Mutational analysis of a nanobody against a Haliotis fatty acid-binding protein-like target

The target is a fatty acid-binding protein-like sequence from Haliotis: MEKFIGKWQTQPKLTENFDAFADKMGVEPARREIYKNMDAVYTFSMDGKTLVGGMETKGFKQDVRFELGVPVSYKSFDGANMTSCITMKDGRFFETNKMEREGTTREWTTERYIEGGFMVGVQTKDGVSMKIKLKKL

The starting nanobody, numbered sequentially along the chain, is: QVQLVEYGGGSVQAGGYLRLSCVASGSNIENYIMGWYRQAPGKERELVASILSSGYTIYADSVKGRFTISRDNAKNTVYLQMNSLKPEDTAVYYCAAESLLFGFPPYWGQGTQVTVSS

The two are predicted to dock like this:
């Protein structure tokens, strides 16, 4: 738990298997450059038993409060309905995620762990995984 | 739902200029990534320029220094100023409203033709 607390900067150049995962998520090649070059800072903190996960990018910030094993629903700033459930086992987070907007639904899982000074996220949809890395600030 | 309509396409000679506009309805564009894409005959669609809600801009290398994207949230409109046009800029130009969330489909306009002759 404590290993995840802090601020974490995305490292887009270290992402593995982006294009295959983008295919599964329905993102055509022409649209991928926006996402391959976006920088973000993710934050993780605790407020008692409540966990707080945040994302910040240029001109935007959103935090989500959750408890382990308890599904959380929230609306993203662009109107998507988000549902996530996050559990922890053997020092790793396991997340189920669902995103829904105007009849489009996307579901994926994320496993998060600490390795070599990075927070590693493995996002999986339909057996295809993308690995992302974030460096502690 | 966001509906997008492009205006300002046409034919010009090389070295000329055009200004495209994209008028949105149905939703406010202020929280979307707005973008211009183009597709020439026989080629894949490519990103030309995008502008985030924060005002941050991204340009394809082929148009840097020649094209400028801007937005006017009060008019629910995004613009593409195209200067120093070249024959290779000939394409159908599409406006898109994109989510910051990866994997969510964009809203597309119907496109407007730009033709640049030698």
């Amino acid at each position: 738990m404590e290993k995840f607390i802090g601020k974490w900067q995305t490292q887009p150049k270290l992402t593995e298997n982006f294009d295959a995962f983008a295919d599964k998520m329905g993102v055509e090649p022409a649209r991928r450059e926006i996402y391959k070059n976006m920088d973000a800072v993710y934050t993780f903190s605790m407020d008692g038993k409540t966990l707080v996960g945040g994302m910040e990018t240029k001109g935007f910030k959103q935090d989500v409060r959750f408890e382990l094993g308890v599904p959380v629903s929230y609306k993203s700033f662009d109107g998507a309905n988000m549902t996530s459930c996050i559990t922890m086992k053997d020092g790793r987070f396991f997340e189920t995620n669902k995103m829904e907007r105007e009849g489009t639904t996307r579901e994926w899982t994320t496993e998060r762990y600490i390795e070599g000074g990075f927070m590693v996220g493995v996002q999986t949809k339909d057996g295809v995984s993308m690995k992302i890395k974030l460096k502690k600030l | 739902q966001v509906q997008l309509v492009e205006y300002g396409g046409g034919s010009v000679q090389a070295g000329g200029y055009l200004r495209l506009s994209c008028v949105a309805s149905g939703s406010n564009i202020e929280n979307y990534i707005m973008g211009w894409y183009r597709q020439a005959p026989g080629k894949e669609r490519e990103l030309v320029a995008s502008i985030l809600s924060s005002g941050y801009t991204i340009y394809a290398d082929s148009v840097k220094g020649r094209f400028t994207i801007s937005r006017d949230n009060a008019k629910n409109t995004v613009y593409l100023q195209m200067n120093s046009l070249k024959p290779e800029d000939t394409a159908v130009y599409y406006c898109a409203a994109e989510s910051l969330l990866f994997g969510f489909p964009p809203y597309w306009g119907q496109g407007t033709q730009v033709t640049v002759s030698s």

Every structure and effect described here comes from computational prediction, not from measurement.

Applied to the starting binder, methionine in place of Phe102 is predicted to favor binding. In CDR3, the phenylalanine lies against target Phe18, Phe21, Ala22, Met25, Val27 and Tyr35, a largely helical, hydrophobic patch. Methionine keeps all but Ala22 and Met25, and its flexible chain may fit more easily than a rigid ring. This mutant becomes the reference, the design on which further mutations are made.

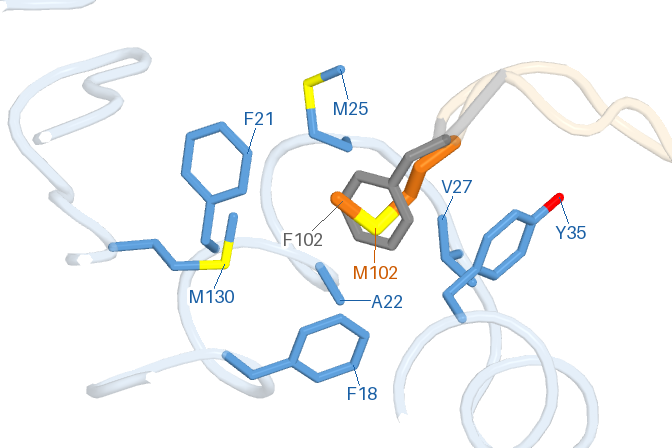
Methionine (orange) in place of binder Phe102 (gray), with target residues in blue, including Phe18, Phe21, Val27 and Tyr35. Each close-up shows one of several predicted models, with close polar atoms joined by dashes; the text goes by what most predictions agree on, which may be fewer bonds.

If tyrosine is introduced in place of Leu52, the prediction is improved binding. The CDR2 leucine has no consistent partner, whereas tyrosine hydrogen-bonds to the backbone of target Ile34 and rests against target Met38 and Lys58. Its longer reach and hydroxyl group probably account for the gain. Nearby, binder Ile58 takes over from Ser50 in touching target Ile34. Tyr52 joins the reference.

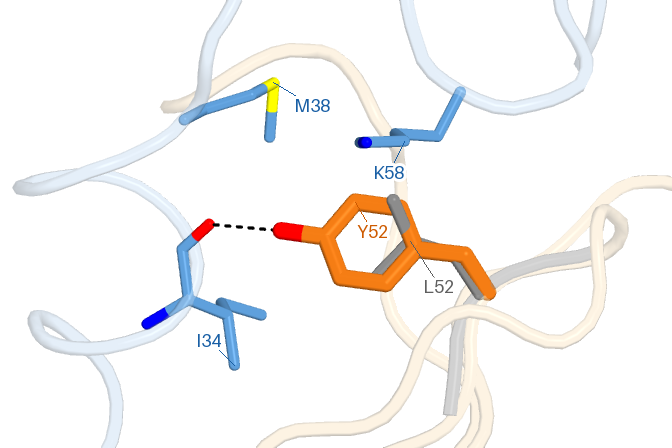
Tyrosine in place of binder Leu52, with target Ile34, Met38 and Lys58.

With proline in place of Met102, predicted binding is greatly reduced. Methionine occupies the target's hydrophobic patch in the reference, but the mutant cannot be placed reliably on the target. Proline restricts the backbone and lacks an amide hydrogen, so it may distort CDR3. Met102 is kept.

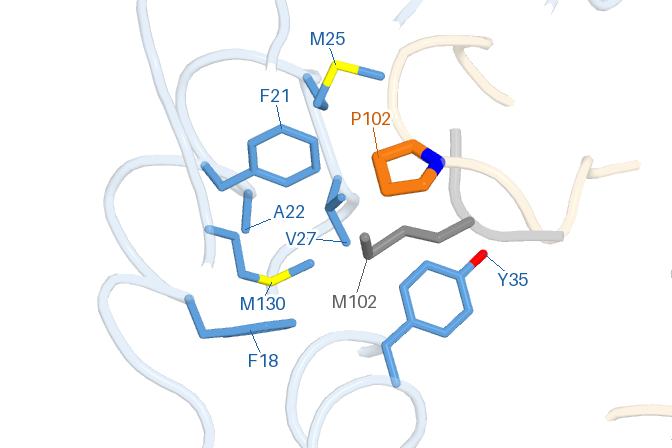
Proline in place of binder Met102, with target residues including Phe18, Phe21, Val27 and Tyr35.

One would expect the mutant with asparagine in place of Pro106 to bind far more weakly than the reference. This CDR3 proline lies against target Arg31, and with asparagine no dependable binding geometry emerges. A polar amide may be poorly tolerated here, although there are no new contacts to confirm this. The reference stands.

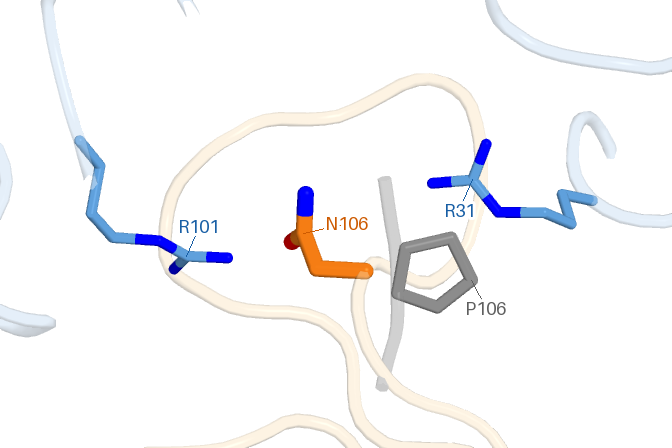
Asparagine in place of binder Pro106, overlaid on the earlier design's pose, with target Arg31 and Arg101.

On this prediction, phenylalanine in place of Met102, tryptophan in place of Gly103 and leucine in place of Pro105 would together make binding much weaker. Phenylalanine extends to target Met130, tryptophan meets target Met25, Trp108 and Gln123, and leucine adds packing against target Arg106. The backbone hydrogen bond from binder position 103 to target Arg106 survives. Elsewhere, some contacts disappear, including that of binder Leu101 with target Met99. The added bulk may crowd CDR3, but no single mutation can be blamed, and none is retained.

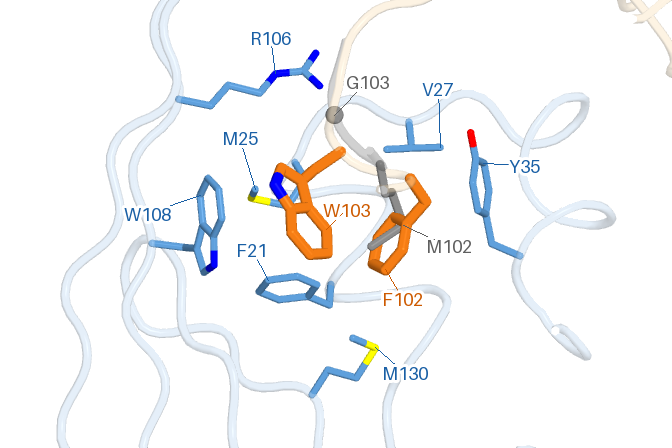
Phenylalanine and tryptophan in place of binder Met102 and Gly103, with target residues including Met25, Arg106, Trp108 and Met130.

Following introduction of glutamine in place of Phe104, the modelled complex is more stable. The CDR3 ring touches target Ala80, Met99, Glu100, Arg101 and Thr104. Glutamine keeps the packing against Met99 and Arg101, preserves the backbone hydrogen bond to target Arg31 and adds a hydrogen bond to Arg101. Binder Ser54 also gains a backbone-to-backbone hydrogen bond with target Lys58. A slimmer, nonaromatic side chain may suit this site better. The mutant becomes the reference.

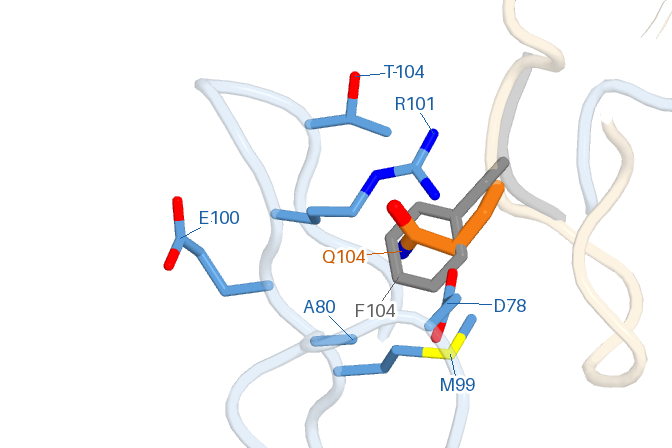
Glutamine in place of binder Phe104, with target residues including Ala80, Met99, Arg101 and Thr104.

Applied to the reference, asparagine in place of Tyr32, valine in place of Gly103 and glutamate in place of Pro106 are predicted to strongly disfavor binding. The original residues contact target Asp78, Arg106 and Arg31, respectively, while the mutant's position on the target is uncertain. The result echoes the earlier losses involving binder positions 103 and 106, but does not separate them from the CDR1 mutation. All three are discarded.

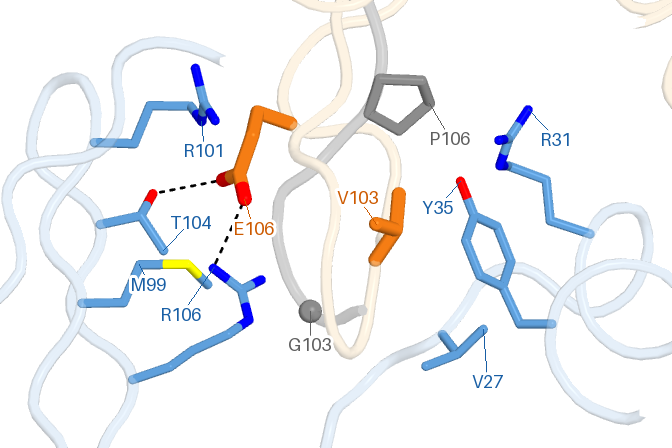
Valine and glutamate in place of binder Gly103 and Pro106, with target residues including Arg31, Arg101 and Arg106.

If leucine is introduced in place of Asn31, with threonine in place of both Tyr52 and Ser53, the computed outcome is severe impairment. Leu31 in CDR1 touches target Phe60, and position 53 moves from that residue to target Thr57. Thr52 has no lasting contact, giving up the hydrogen bond to target Ile34, and binder positions 52, 54 and 56 all lose target Lys58. A loosened CDR2 is a plausible cause, though the mutations are not tested separately. The reference is unchanged.

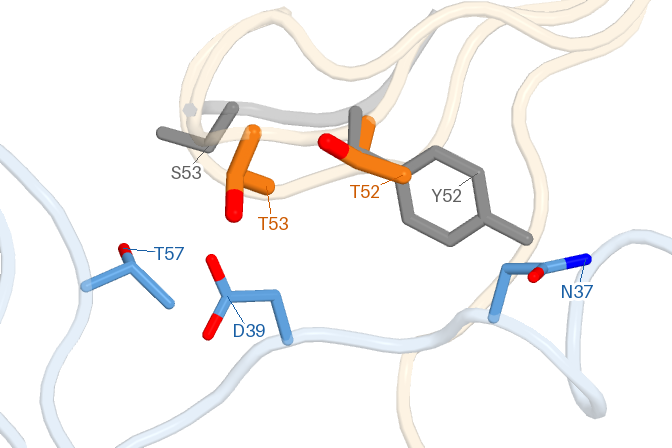
Threonine in place of binder Tyr52 and Ser53, with the old binder overlaid on the new pose, beside target Asn37, Asp39 and Thr57.

With aspartate in place of Ser54, serine in place of Tyr56 and leucine in place of Gln104, predicted binding is improved. Asp54 keeps the backbone pairing with target Lys58 but loses the serine's side-chain hydrogen bond, and Ser56 only grazes that lysine, against which the tyrosine rested. Leu104 still lies against target Met99 and Arg101, without glutamine's side-chain hydrogen bond. These contacts do not explain the gain, although an acid near lysine or a nonpolar group beside methionine could contribute. All three mutations enter the reference.

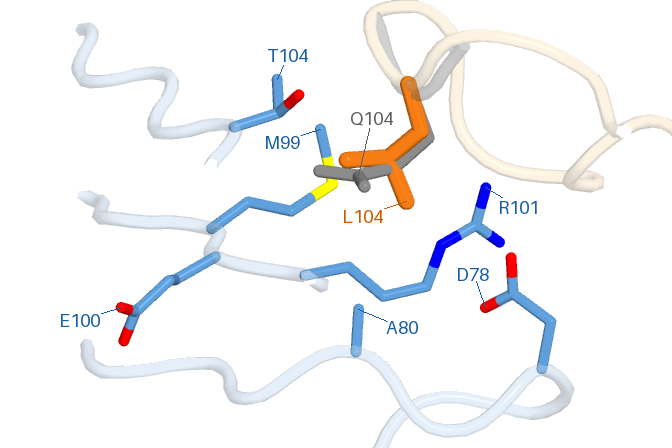
Leucine in place of binder Gln104, with target residues including Asp78, Met99 and Arg101.

One would expect the mutant with isoleucine in place of Leu101 to bind about as tightly as the reference. Both isomers sit against target Met82 and Met99, on the strands, and these flexible partners presumably accommodate either branching pattern. Leu101 stays in CDR3.

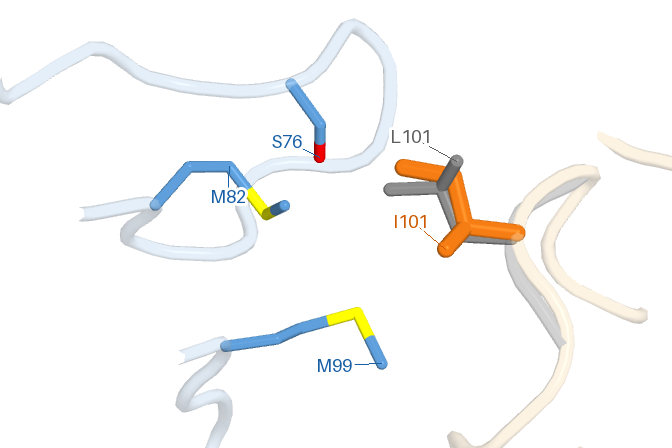
Isoleucine in place of binder Leu101, with target Ser76, Met82 and Met99.

On this prediction, aspartate in place of Ser56 would make little difference to binding. A marginal CDR2 contact with target Lys58 becomes a salt bridge, but the cost of stripping water from the charges may offset their attraction. The mutation is not adopted.

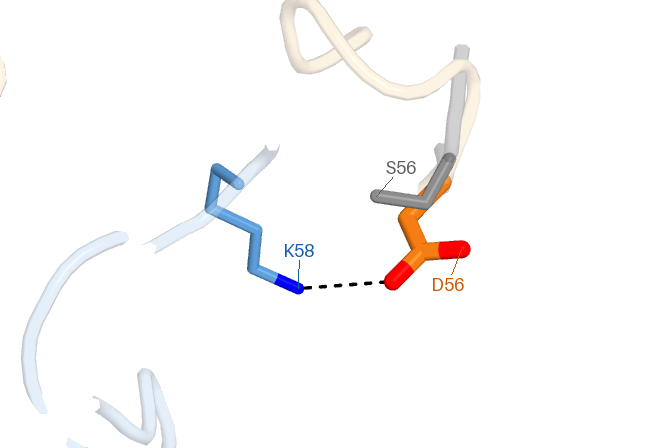
Aspartate in place of binder Ser56, with target Lys58.

Following introduction of valine in place of Met102, the modelled complex is about equally stable. Methionine reaches target Phe18, Phe21, Ala22, Val27 and Tyr35, whereas valine reaches only Tyr35. Binder Ser53 meanwhile gains a backbone hydrogen bond with target Lys58. Together with the phenylalanine result, this suggests that filling the hydrophobic patch is not essential. The reference keeps methionine.

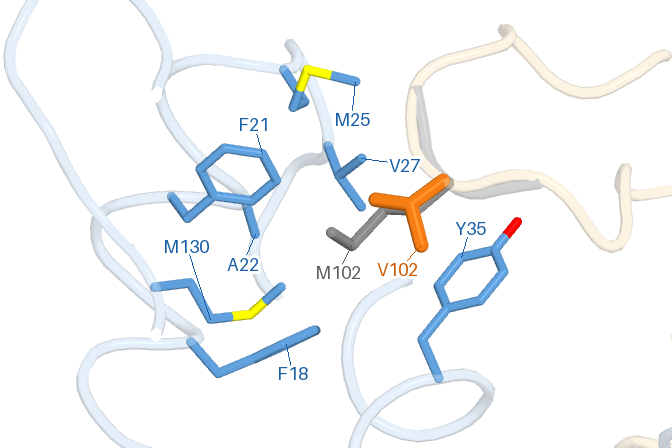
Valine in place of binder Met102, with target residues including Phe18, Phe21, Val27 and Tyr35.

Applied to the reference, alanine in place of Pro106 is predicted to be neutral for binding. Alanine preserves the contact with target Arg31, which binder Trp108 now also touches. The proline ring thus seems dispensable, and the loss with asparagine more likely reflects that residue's polarity or shape. Pro106 remains.

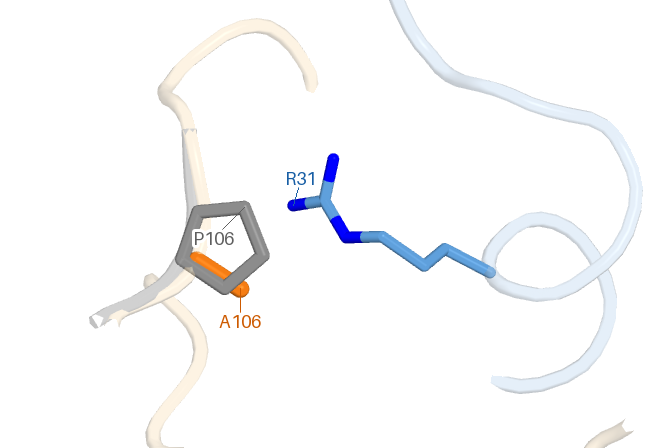
Alanine in place of binder Pro106, with target Arg31.

If isoleucine is introduced in place of Asn31, essentially no change in binding is expected. Asparagine only brushes target Phe60, Phe77 and Asp78, while isoleucine settles against Phe60 and Asp78. Other contacts come and go, with binder Tyr32 losing target Asp78, so gains and losses may cancel. The mutation is set aside.

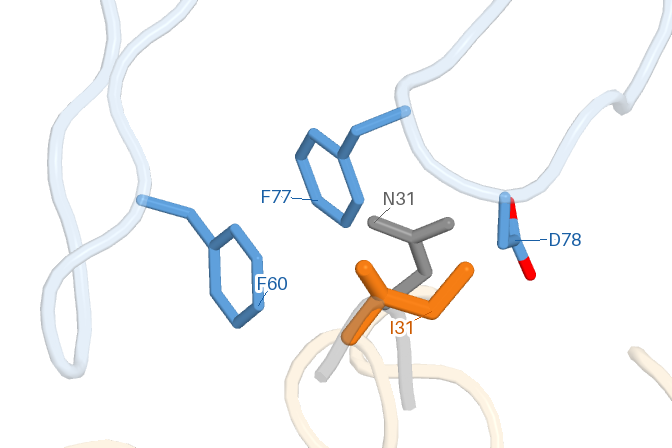
Isoleucine in place of binder Asn31, with target Phe60, Phe77 and Asp78.

With tyrosine in place of Leu100, predicted binding is roughly unchanged. This CDR3 position keeps target Met38, Thr57 and Phe60, and exchanges contact with target Phe77 for a hydrogen bond to the backbone of target Lys58. The site appears to accept either an aliphatic or an aromatic group. Leu100 is retained.

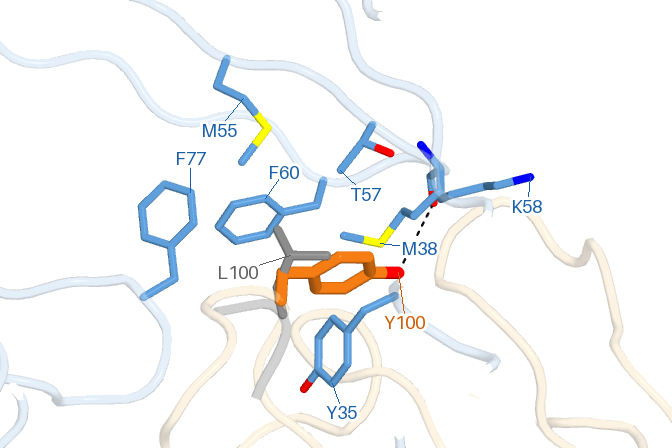
Tyrosine in place of binder Leu100, with target residues including Met38, Thr57, Lys58, Phe60 and Phe77.

The best design carries Tyr52, Asp54, Ser56, Met102 and Leu104. Its interface is modelled with confidence, and it is predicted to bind far better than the starting nanobody.

Its sequence is: QVQLVEYGGGSVQAGGYLRLSCVASGSNIENYIMGWYRQAPGKERELVASIYSDGSTIYADSVKGRFTISRDNAKNTVYLQMNSLKPEDTAVYYCAAESLLMGLPPYWGQGTQVTVSS

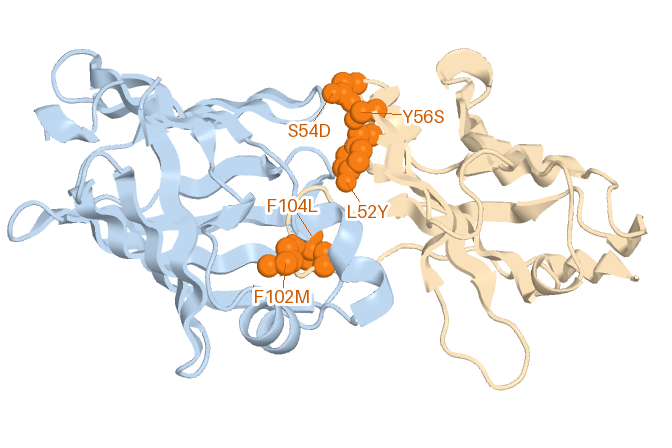
The final complex, with the target in pale blue, the binder in pale orange and side chains that differ from the start as orange spheres.

The predictions favor a binder whose CDR3 presents nonpolar side chains without excess bulk. Leucine or tyrosine suits position 100, against target Met38 and Phe60, and leucine or isoleucine suits 101, against target Met82 and Met99. Methionine or valine serves at 102, beside target Tyr35. At 104, glutamine is preferred to phenylalanine, and leucine is supported as part of a combination. Polar contacts frame this packing: binder Glu98 forms a salt bridge with target Arg31, binder Ser99 hydrogen-bonds to target Tyr35 and Asp78, and the backbone of binder residues 103 to 105 engages target Arg106, Arg31 and Arg101. In CDR2, the favored arrangement has Tyr52 reaching the backbone of target Ile34 and position 54 pairing with target Lys58.

Added contacts at binder positions 31 and 56 bring no clear predicted benefit. The predictions favor proline or alanine over asparagine at 106. They argue against proline at 102, against enlarging 102, 103 and 105 together, and against combinations that detach CDR2 from target Lys58.